Side-chain swaps in an antibody against a C-type lysozyme inhibitor domain-containing protein

The starting design is an antibody Fv whose heavy chain (HC) and light chain (LC) sit across a loop and the neighbouring strands of a C-type lysozyme inhibitor domain-containing protein. Every structure and binding outcome here is computed, not measured.

Target sequence: MLRALVLVLLSGMAYATPNEITGSYQCKSGASFYVTSSADMAHVRLRVDGRIYDLDEQRTASGAAWGNGEWQWWTKGNDSFLERNSTIIAKDCQKKSVH

Starting design: VH: EVQLVESGGGLVQPGGSLRLSCAASGFTFSKNNMNWVRQAPGKGLEWVGEIDTSLGTTTTHYAESVKGRFTISRDDSKNSLYLQMNSLKTEDTAVYYCAREPPYSWDPDGEDVGGDPWGQGTTVTVSS VL: DIVMTQTPLSLSVTPGQPASISCKSSQSLMFLYGKNLLNWVLQKPGQSPQRLIYEASNRDSGVPDRFSGSGSGTDFTLKISRVEAEDVGVYYCMQNKMYITFGQGTKLEIK

In silico complex, binder last:
Amino acid sequence: MLRALVLVLLSGMAYATPNEITGSYQCKSGASFYVTSSADMAHVRLRVDGRIYDLDEQRTASGAAWGNGEWQWWTKGNDSFLERNSTIIAKDCQKKSVH
Amino acid sequence: EVQLVESGGGLVQPGGSLRLSCAASGFTFSKNNMNWVRQAPGKGLEWVGEIDTSLGTTTTHYAESVKGRFTISRDDSKNSLYLQMNSLKTEDTAVYYCAREPPYSWDPDGEDVGGDPWGQGTTVTVSS
Amino acid sequence: DIVMTQTPLSLSVTPGQPASISCKSSQSLMFLYGKNLLNWVLQKPGQSPQRLIYEASNRDSGVPDRFSGSGSGTDFTLKISRVEAEDVGVYYCMQNKMYITFGQGTKLEIK
């Protein structure tokens, strides 16, 4: 019982994607970034180039987007792109798998 | 081959209720936002509301003129969109269309961005 | 709400001649990927609406190339290079950046 509980908790971190968007992203350009989502997905933190930016949910027709006037991030499934000042600076970004 | 078929329209008295249905085919219904749009006799097109699934949860938004009286819902297992209309007023008299919100051209699942038809509509008449 | 304003509201055109319809939005329709979320919709007499143009300038499948859309930000135009009798109806611009809002419509008639 205790070993099964401990295994589930440790495996739970390997199982757990507390939401589908939190994680590391790797892009074909070589860029990478990390996203942390709030529980309700209304807010995300974007970590890129050693800095953290707070982004708020934007209304979309498909996929999901967050922005703050400087940065915008769009994702659908594992696919995403990142814009800065209305210019795509990273695209073909894939969320990295977690065991 | 995207097809949308509205039904459930009819004649009701003010204060009454009516439920409209929309059957969808030719696209992955569960991955698309859906809208209701209406057109009063001799008038232009008016947005009624949306049901949004973009974050894996379902949210709804409504035009101010119908907020609190109308409820949009969906059943993805039946590819169906619904509009529950309560406390109907004569100004709700219109042809009601369901519409898929167009997917973005960059959307990997947006295979048919160039074919987004509207249905025939269903007529609601609110009259004493 | 994003307000959409069309001009003219009525247009009478000799067959074979060009037509132009303007749509202005109260806010920029520029969104992600450099796209403007502006659509043109035609409702022919007695018919359901049909989309002609999406993302400001892309023709829908089956729409003749005499229809073209242009513009960016808050100022958009639908052009018909040579109007035909089948083009009669009411033209609406429609934004889908922040929910959906329609213009008032432009009635195109043949004179």

Numbering runs sequentially along each chain, without an antibody numbering scheme. Antibody residues carry HC or LC, and all others belong to the target.

In the target loop, R59 forms salt bridges with HC E50 and HC E101, while HC N33, HC S54 and HC Y104 hydrogen-bond along the stretch from T60 to G63. On the strands, HC W106 and LC L32 rest against W74 and F81, and HC D107 and HC D109 pair with K76.

True or false: does HC L55W weaken predicted binding? True, the modelled binding is weaker. In CDR-H2, the leucine nestles against M41, E57, A64 and W66. Tryptophan gives up M41 and reaches R3 and L5, and HC D52 gains a salt bridge to R3. Meanwhile HC N33 loses its bond to T60 and its packing against A61, and a backbone bond to R59 passes from LC N96 to LC K97. The bulky ring may nudge the antibody out of register with the loop.

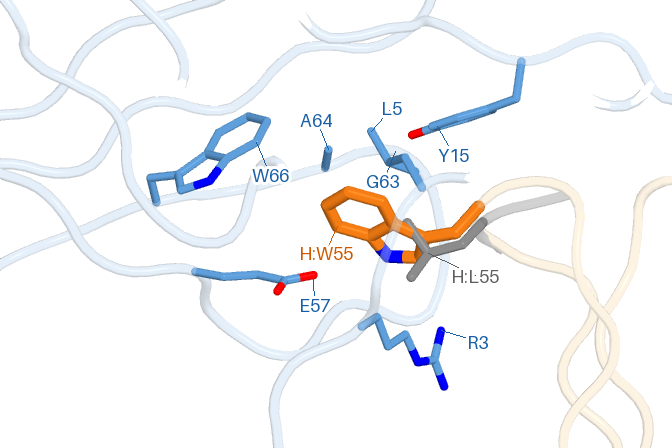
HC L55W near target R3, L5, E57 and W66, with the old binder laid onto the new pose, the old side chain gray, the new one orange and target residues blue. Throughout, dashed lines are the polar contacts of just the one model drawn; the text counts only contacts that most of the models share.

How do HC D107E, LC L32R and LC Y99E together change binding? They erode predicted binding severely. Beforehand, HC D107 in CDR-H3 bonds to S62 and K76, LC L32 in CDR-L1 lies against Q72, W74 and F81, and LC Y99 in CDR-L3 grazes R59. The variant cannot be placed reliably on the target. A charged arginine may suit the aromatic patch less well than leucine, but any of the swaps could be responsible.

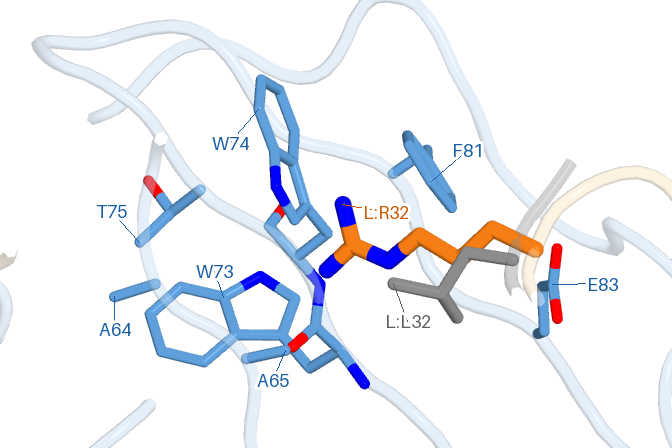
LC L32R near target W74, F81 and E83, laid onto the earlier design's pose.

Should you expect HC E101R, HC P102S and HC D107G to leave binding intact, or change it? The prediction is a change, much for the worse, with no dependable binding arrangement. All three lie in CDR-H3. Arginine puts a positive charge where glutamate pairs with R59, glycine removes the side chain that holds S62 and K76, and serine replaces a stiff proline that only brushes A61. Repulsion and a looser loop are both plausible causes.

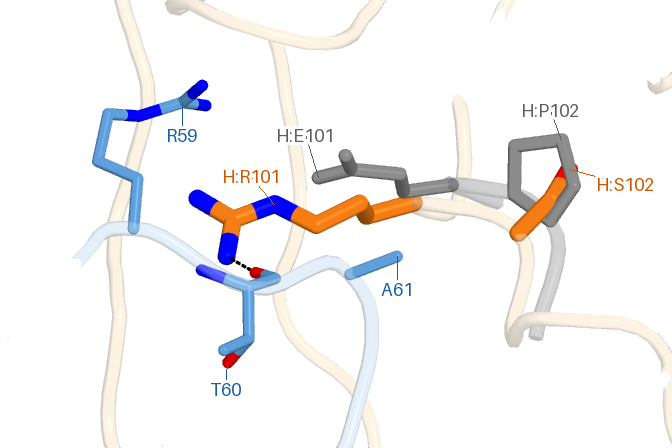
HC E101R and HC P102S beside target R59, T60 and A61.

What is the impact of HC N33T, HC D109E and LC Y99D on binding strength? Predicted strength falls sharply, and the new contacts are uncertain. In CDR-H1, HC N33 hydrogen-bonds to the backbone of T60 and A61, which a shorter threonine may not reach. HC D109E lengthens an acid paired with K76, and LC Y99D removes a ring beside R59. Their separate effects are unknown.

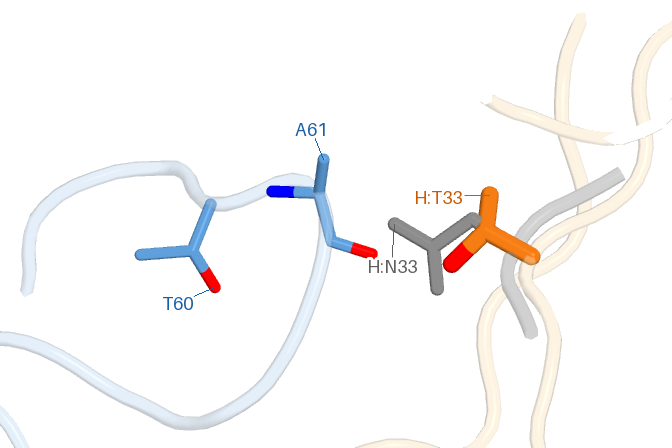
HC N33T beside target T60 and A61, laid onto the earlier design's pose.

Which direction does affinity move with HC Y104F? Predicted affinity moves steeply downward. This CDR-H3 tyrosine lies along T60, A61 and S62 and hydrogen-bonds to the A61 backbone. Phenylalanine keeps the ring but lacks the hydroxyl, and no convincing complex emerges. That bond probably helps anchor the antibody to the loop.

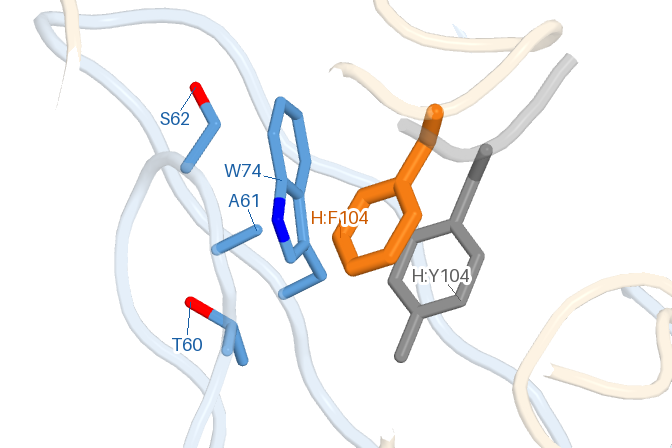
HC Y104F with target T60, A61, S62 and W74.

True or false: do HC E50I, HC D107L and HC D109S make a weaker binder? True, it is predicted to be far weaker, and its position on the target is unclear. The swaps remove a CDR-H2 acid paired with R59 and both CDR-H3 acids paired with K76. No replacement can form a salt bridge, which likely explains the combined loss. The starting design remains the best design so far.

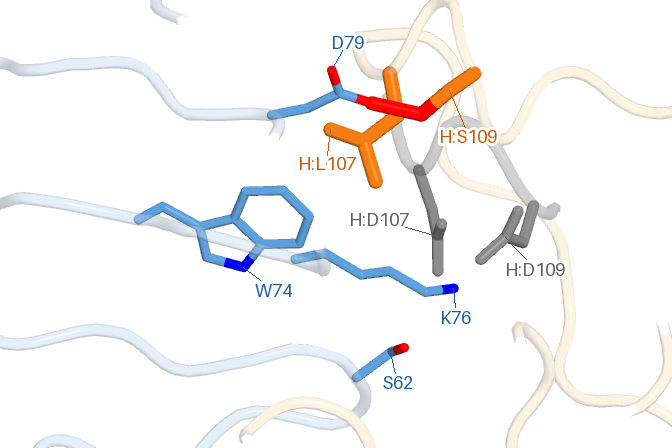
HC D107L and HC D109S near target S62, W74, K76 and D79.

How does HC E101D change binding? It boosts predicted binding. Aspartate keeps the salt bridge to R59 and the contact with A61 on a side chain one carbon shorter, while HC N33 stops packing against A61. The shorter acid may fit with less strain, though the contacts do not explain the gain. This variant becomes the best design so far, and the swap is carried forward.

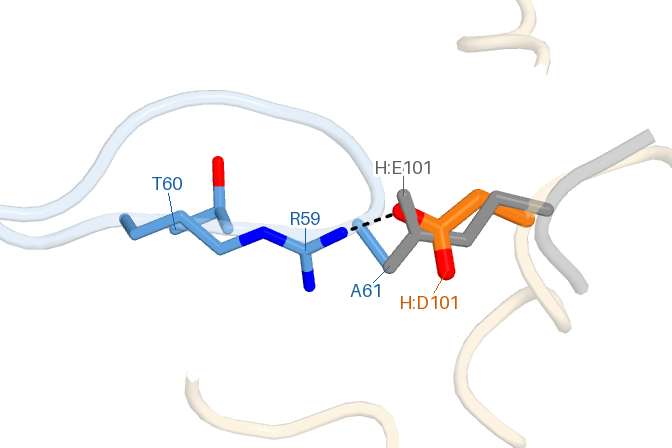
HC E101D beside target R59, T60 and A61.

With HC D101 in place, should you expect HC Y104F to leave binding intact, or change it? Computed binding changes greatly for the worse. Again the hydroxyl that bonds to the A61 backbone is gone, and again the complex is uncertain. The apparent need for that hydroxyl holds with either acid at HC position 101.

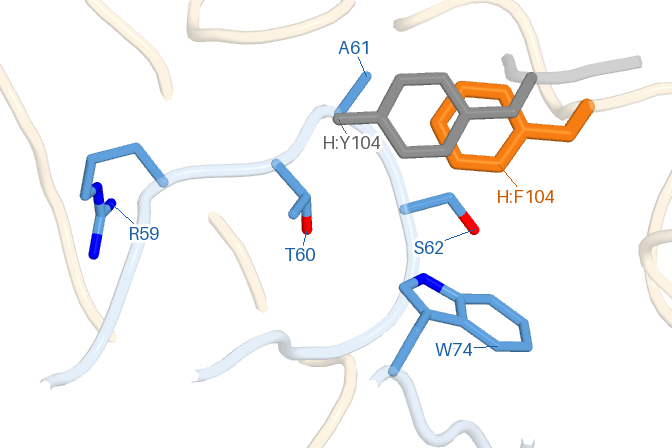
HC Y104F with target R59, T60, A61, S62 and W74.

What impact does HC Y104N have on binding strength? Predicted strength drops heavily, leaving no trustworthy placement. Asparagine can form hydrogen bonds, but it is probably too short to reach the A61 backbone or cover T60 through S62 as tyrosine does. Neither a ring alone nor a polar group alone seems enough.

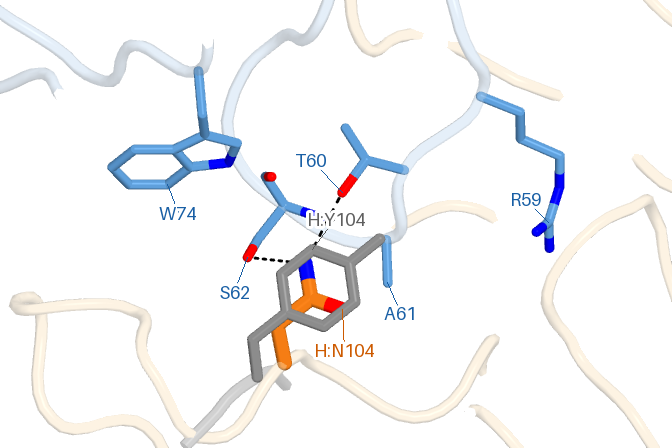
HC Y104N with target R59, T60, A61, S62 and W74.

Which way does affinity move with LC Y33F? It moves far downward in the prediction. In CDR-L1, phenylalanine keeps the tyrosine's contacts with F81 and I88 and the bond from its own backbone to E83. Nearby, HC P108 slips off W74 and LC L32 off F81, while LC F31 meets Q72. Looser coverage of the aromatic patch may contribute, but the swapped residue's own contacts do not explain so large a loss.

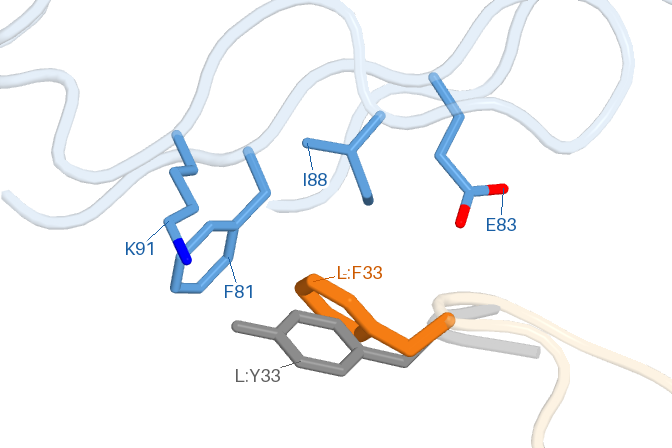
LC Y33F near target F81, E83, I88 and K91.

True or false: does LC K97G weaken binding? True, predicted binding is much weaker, and the antibody has no clear seat on the target. This CDR-L3 lysine only skims R59, so direct contact explains little. Glycine may make the loop too flexible, disturbing the neighbouring bond from the LC N96 backbone to R59.

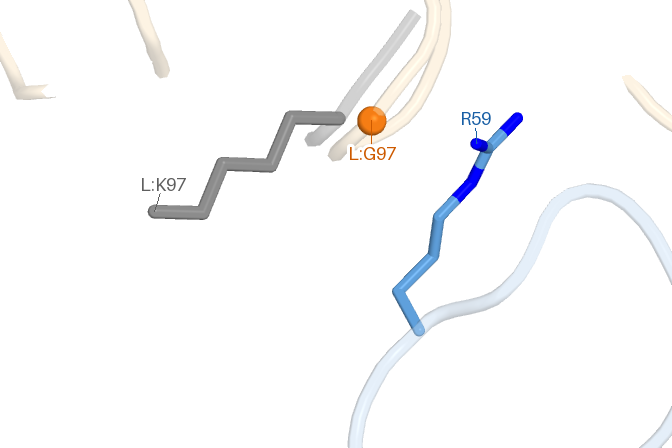
LC K97G beside target R59, laid onto the earlier design's pose.

How does HC W106D change binding? It erodes predicted binding badly. The CDR-H3 tryptophan presses against W74 and F81, whereas the aspartate variant yields no reliable complex. A small charged group is likely a poor substitute for a broad ring against this water-avoiding surface.

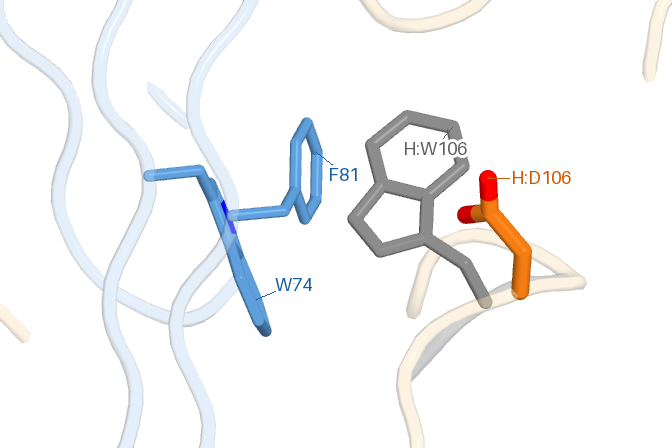
HC W106D beside target W74 and F81, laid onto the earlier design's pose.

Should you expect HC D52E, HC D101E and LC M30L to leave binding intact, or change it? Predicted binding changes for the better. In CDR-H2, the longer HC E52 brushes R59 as well as T60. HC E101 restores the starting residue and still engages R59 and A61. In CDR-L1, LC L30 lightly meets S86, where methionine has no lasting contact. HC D107 gains packing against W74, although HC N33 loses its bond to A61, HC S54 its bond to G63, and HC D109 its packing against K76. Extra negative charge near R59 may help, but no single swap can take the credit. All three are carried forward in the best design so far.

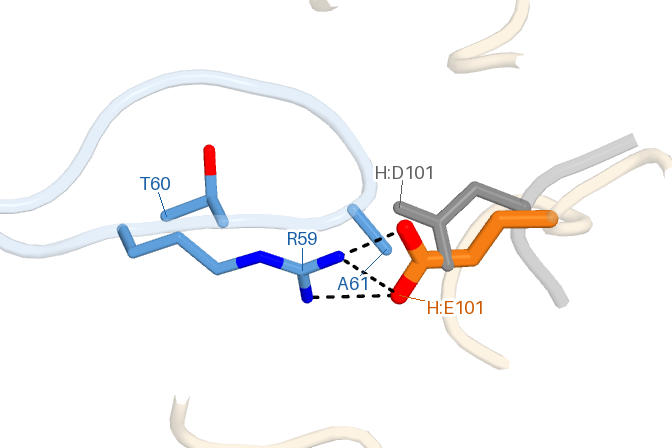
HC D101E beside target R59, T60 and A61.

What does HC Y104W do to binding strength? Predicted strength decreases greatly, and the binding geometry is unresolved. Here the tyrosine covers T60 through S62, bonding to A61 through its hydroxyl and to S62 through its backbone. Tryptophan is bulkier and has no hydroxyl. Together with phenylalanine and asparagine, it suggests that the site needs both tyrosine's shape and its polar tip.

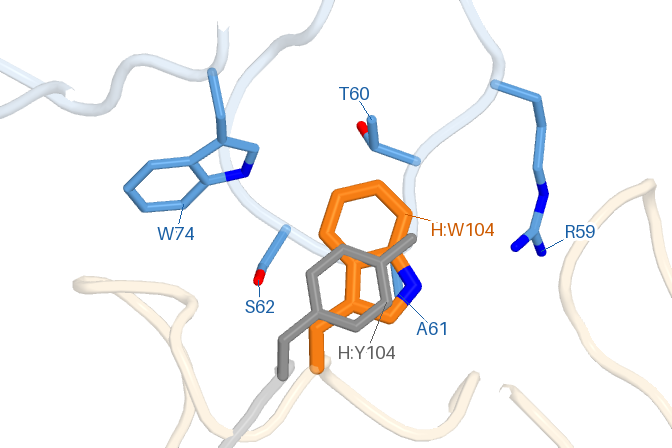
HC Y104W near target T60, A61, S62 and W74, laid onto the earlier design's pose.

In which direction does LC Y33T move affinity? Computed affinity goes sharply downward. Threonine retains the F81 contact and the backbone bond to E83 but no longer reaches I88. HC Y104 also loses its bond to S62, and HC D107 its contact with W74. Since phenylalanine reaches I88 and still fares poorly, the whole tyrosine may matter for seating the neighbouring loops.

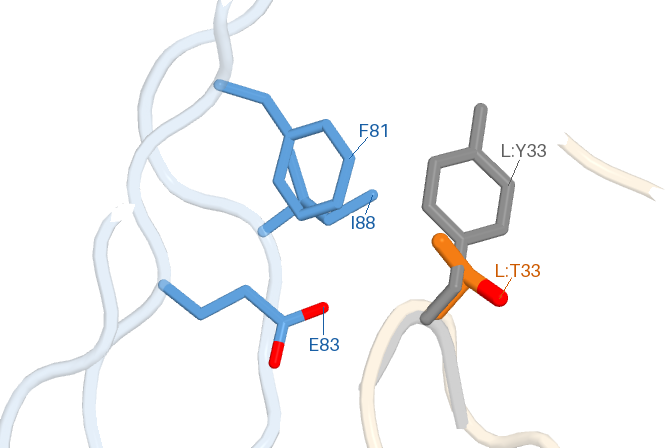
LC Y33T near target F81, E83 and I88, with the old binder laid onto the new pose.

True or false: do HC W106D, LC F31L and LC Y33F make a weaker binder? True, it is predicted to be far weaker, with no structure firm enough to show new contacts. The swaps alter the rings that meet W74 and F81, T60, and F81 and I88, respectively. HC W106D and LC Y33F each do harm alone in earlier variants and probably contribute here, while the effect of LC F31L is unknown.

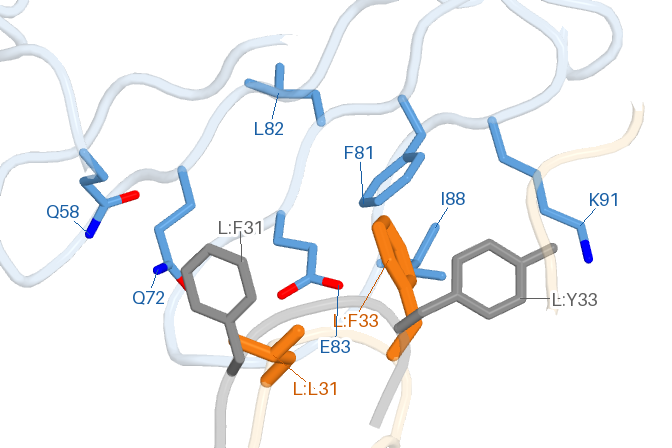
LC Y33F and LC F31L near target Q72, F81, E83 and I88, laid onto the earlier design's pose.

The best design overall differs from the start only by HC D52E and LC M30L, because HC position 101 returns to glutamate. It is predicted to bind far better than the start, and its interface is modelled with confidence.

Final design: VH: EVQLVESGGGLVQPGGSLRLSCAASGFTFSKNNMNWVRQAPGKGLEWVGEIETSLGTTTTHYAESVKGRFTISRDDSKNSLYLQMNSLKTEDTAVYYCAREPPYSWDPDGEDVGGDPWGQGTTVTVSS VL: DIVMTQTPLSLSVTPGQPASISCKSSQSLLFLYGKNLLNWVLQKPGQSPQRLIYEASNRDSGVPDRFSGSGSGTDFTLKISRVEAEDVGVYYCMQNKMYITFGQGTKLEIK

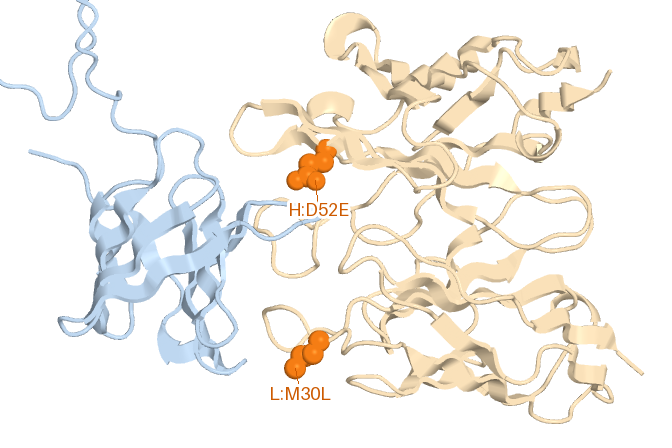
The whole final complex, with the target pale blue, the antibody pale orange and the side chains that differ from the start as orange spheres.

Against this target, the predictions favor acids facing its two positive anchors: HC E50 and either glutamate or aspartate at HC position 101 for R59, and HC D107 and HC D109 for K76. They favor tyrosine at HC position 104 to cover the loop and bond to the A61 backbone. Over W74, F81 and I88 they favor aromatic and nonpolar cover from HC W106, HC P108, LC L32 and LC Y33. HC E52 and LC L30 help as a pair, despite making only light contact.

The predictions argue against replacing either HC Y104 or LC Y33, even with phenylalanine, and against aspartate in place of HC W106, tryptophan in place of HC L55 or glycine in place of LC K97. They also disfavor removing or reversing the charges that face R59 and K76, although that evidence comes only from combined swaps.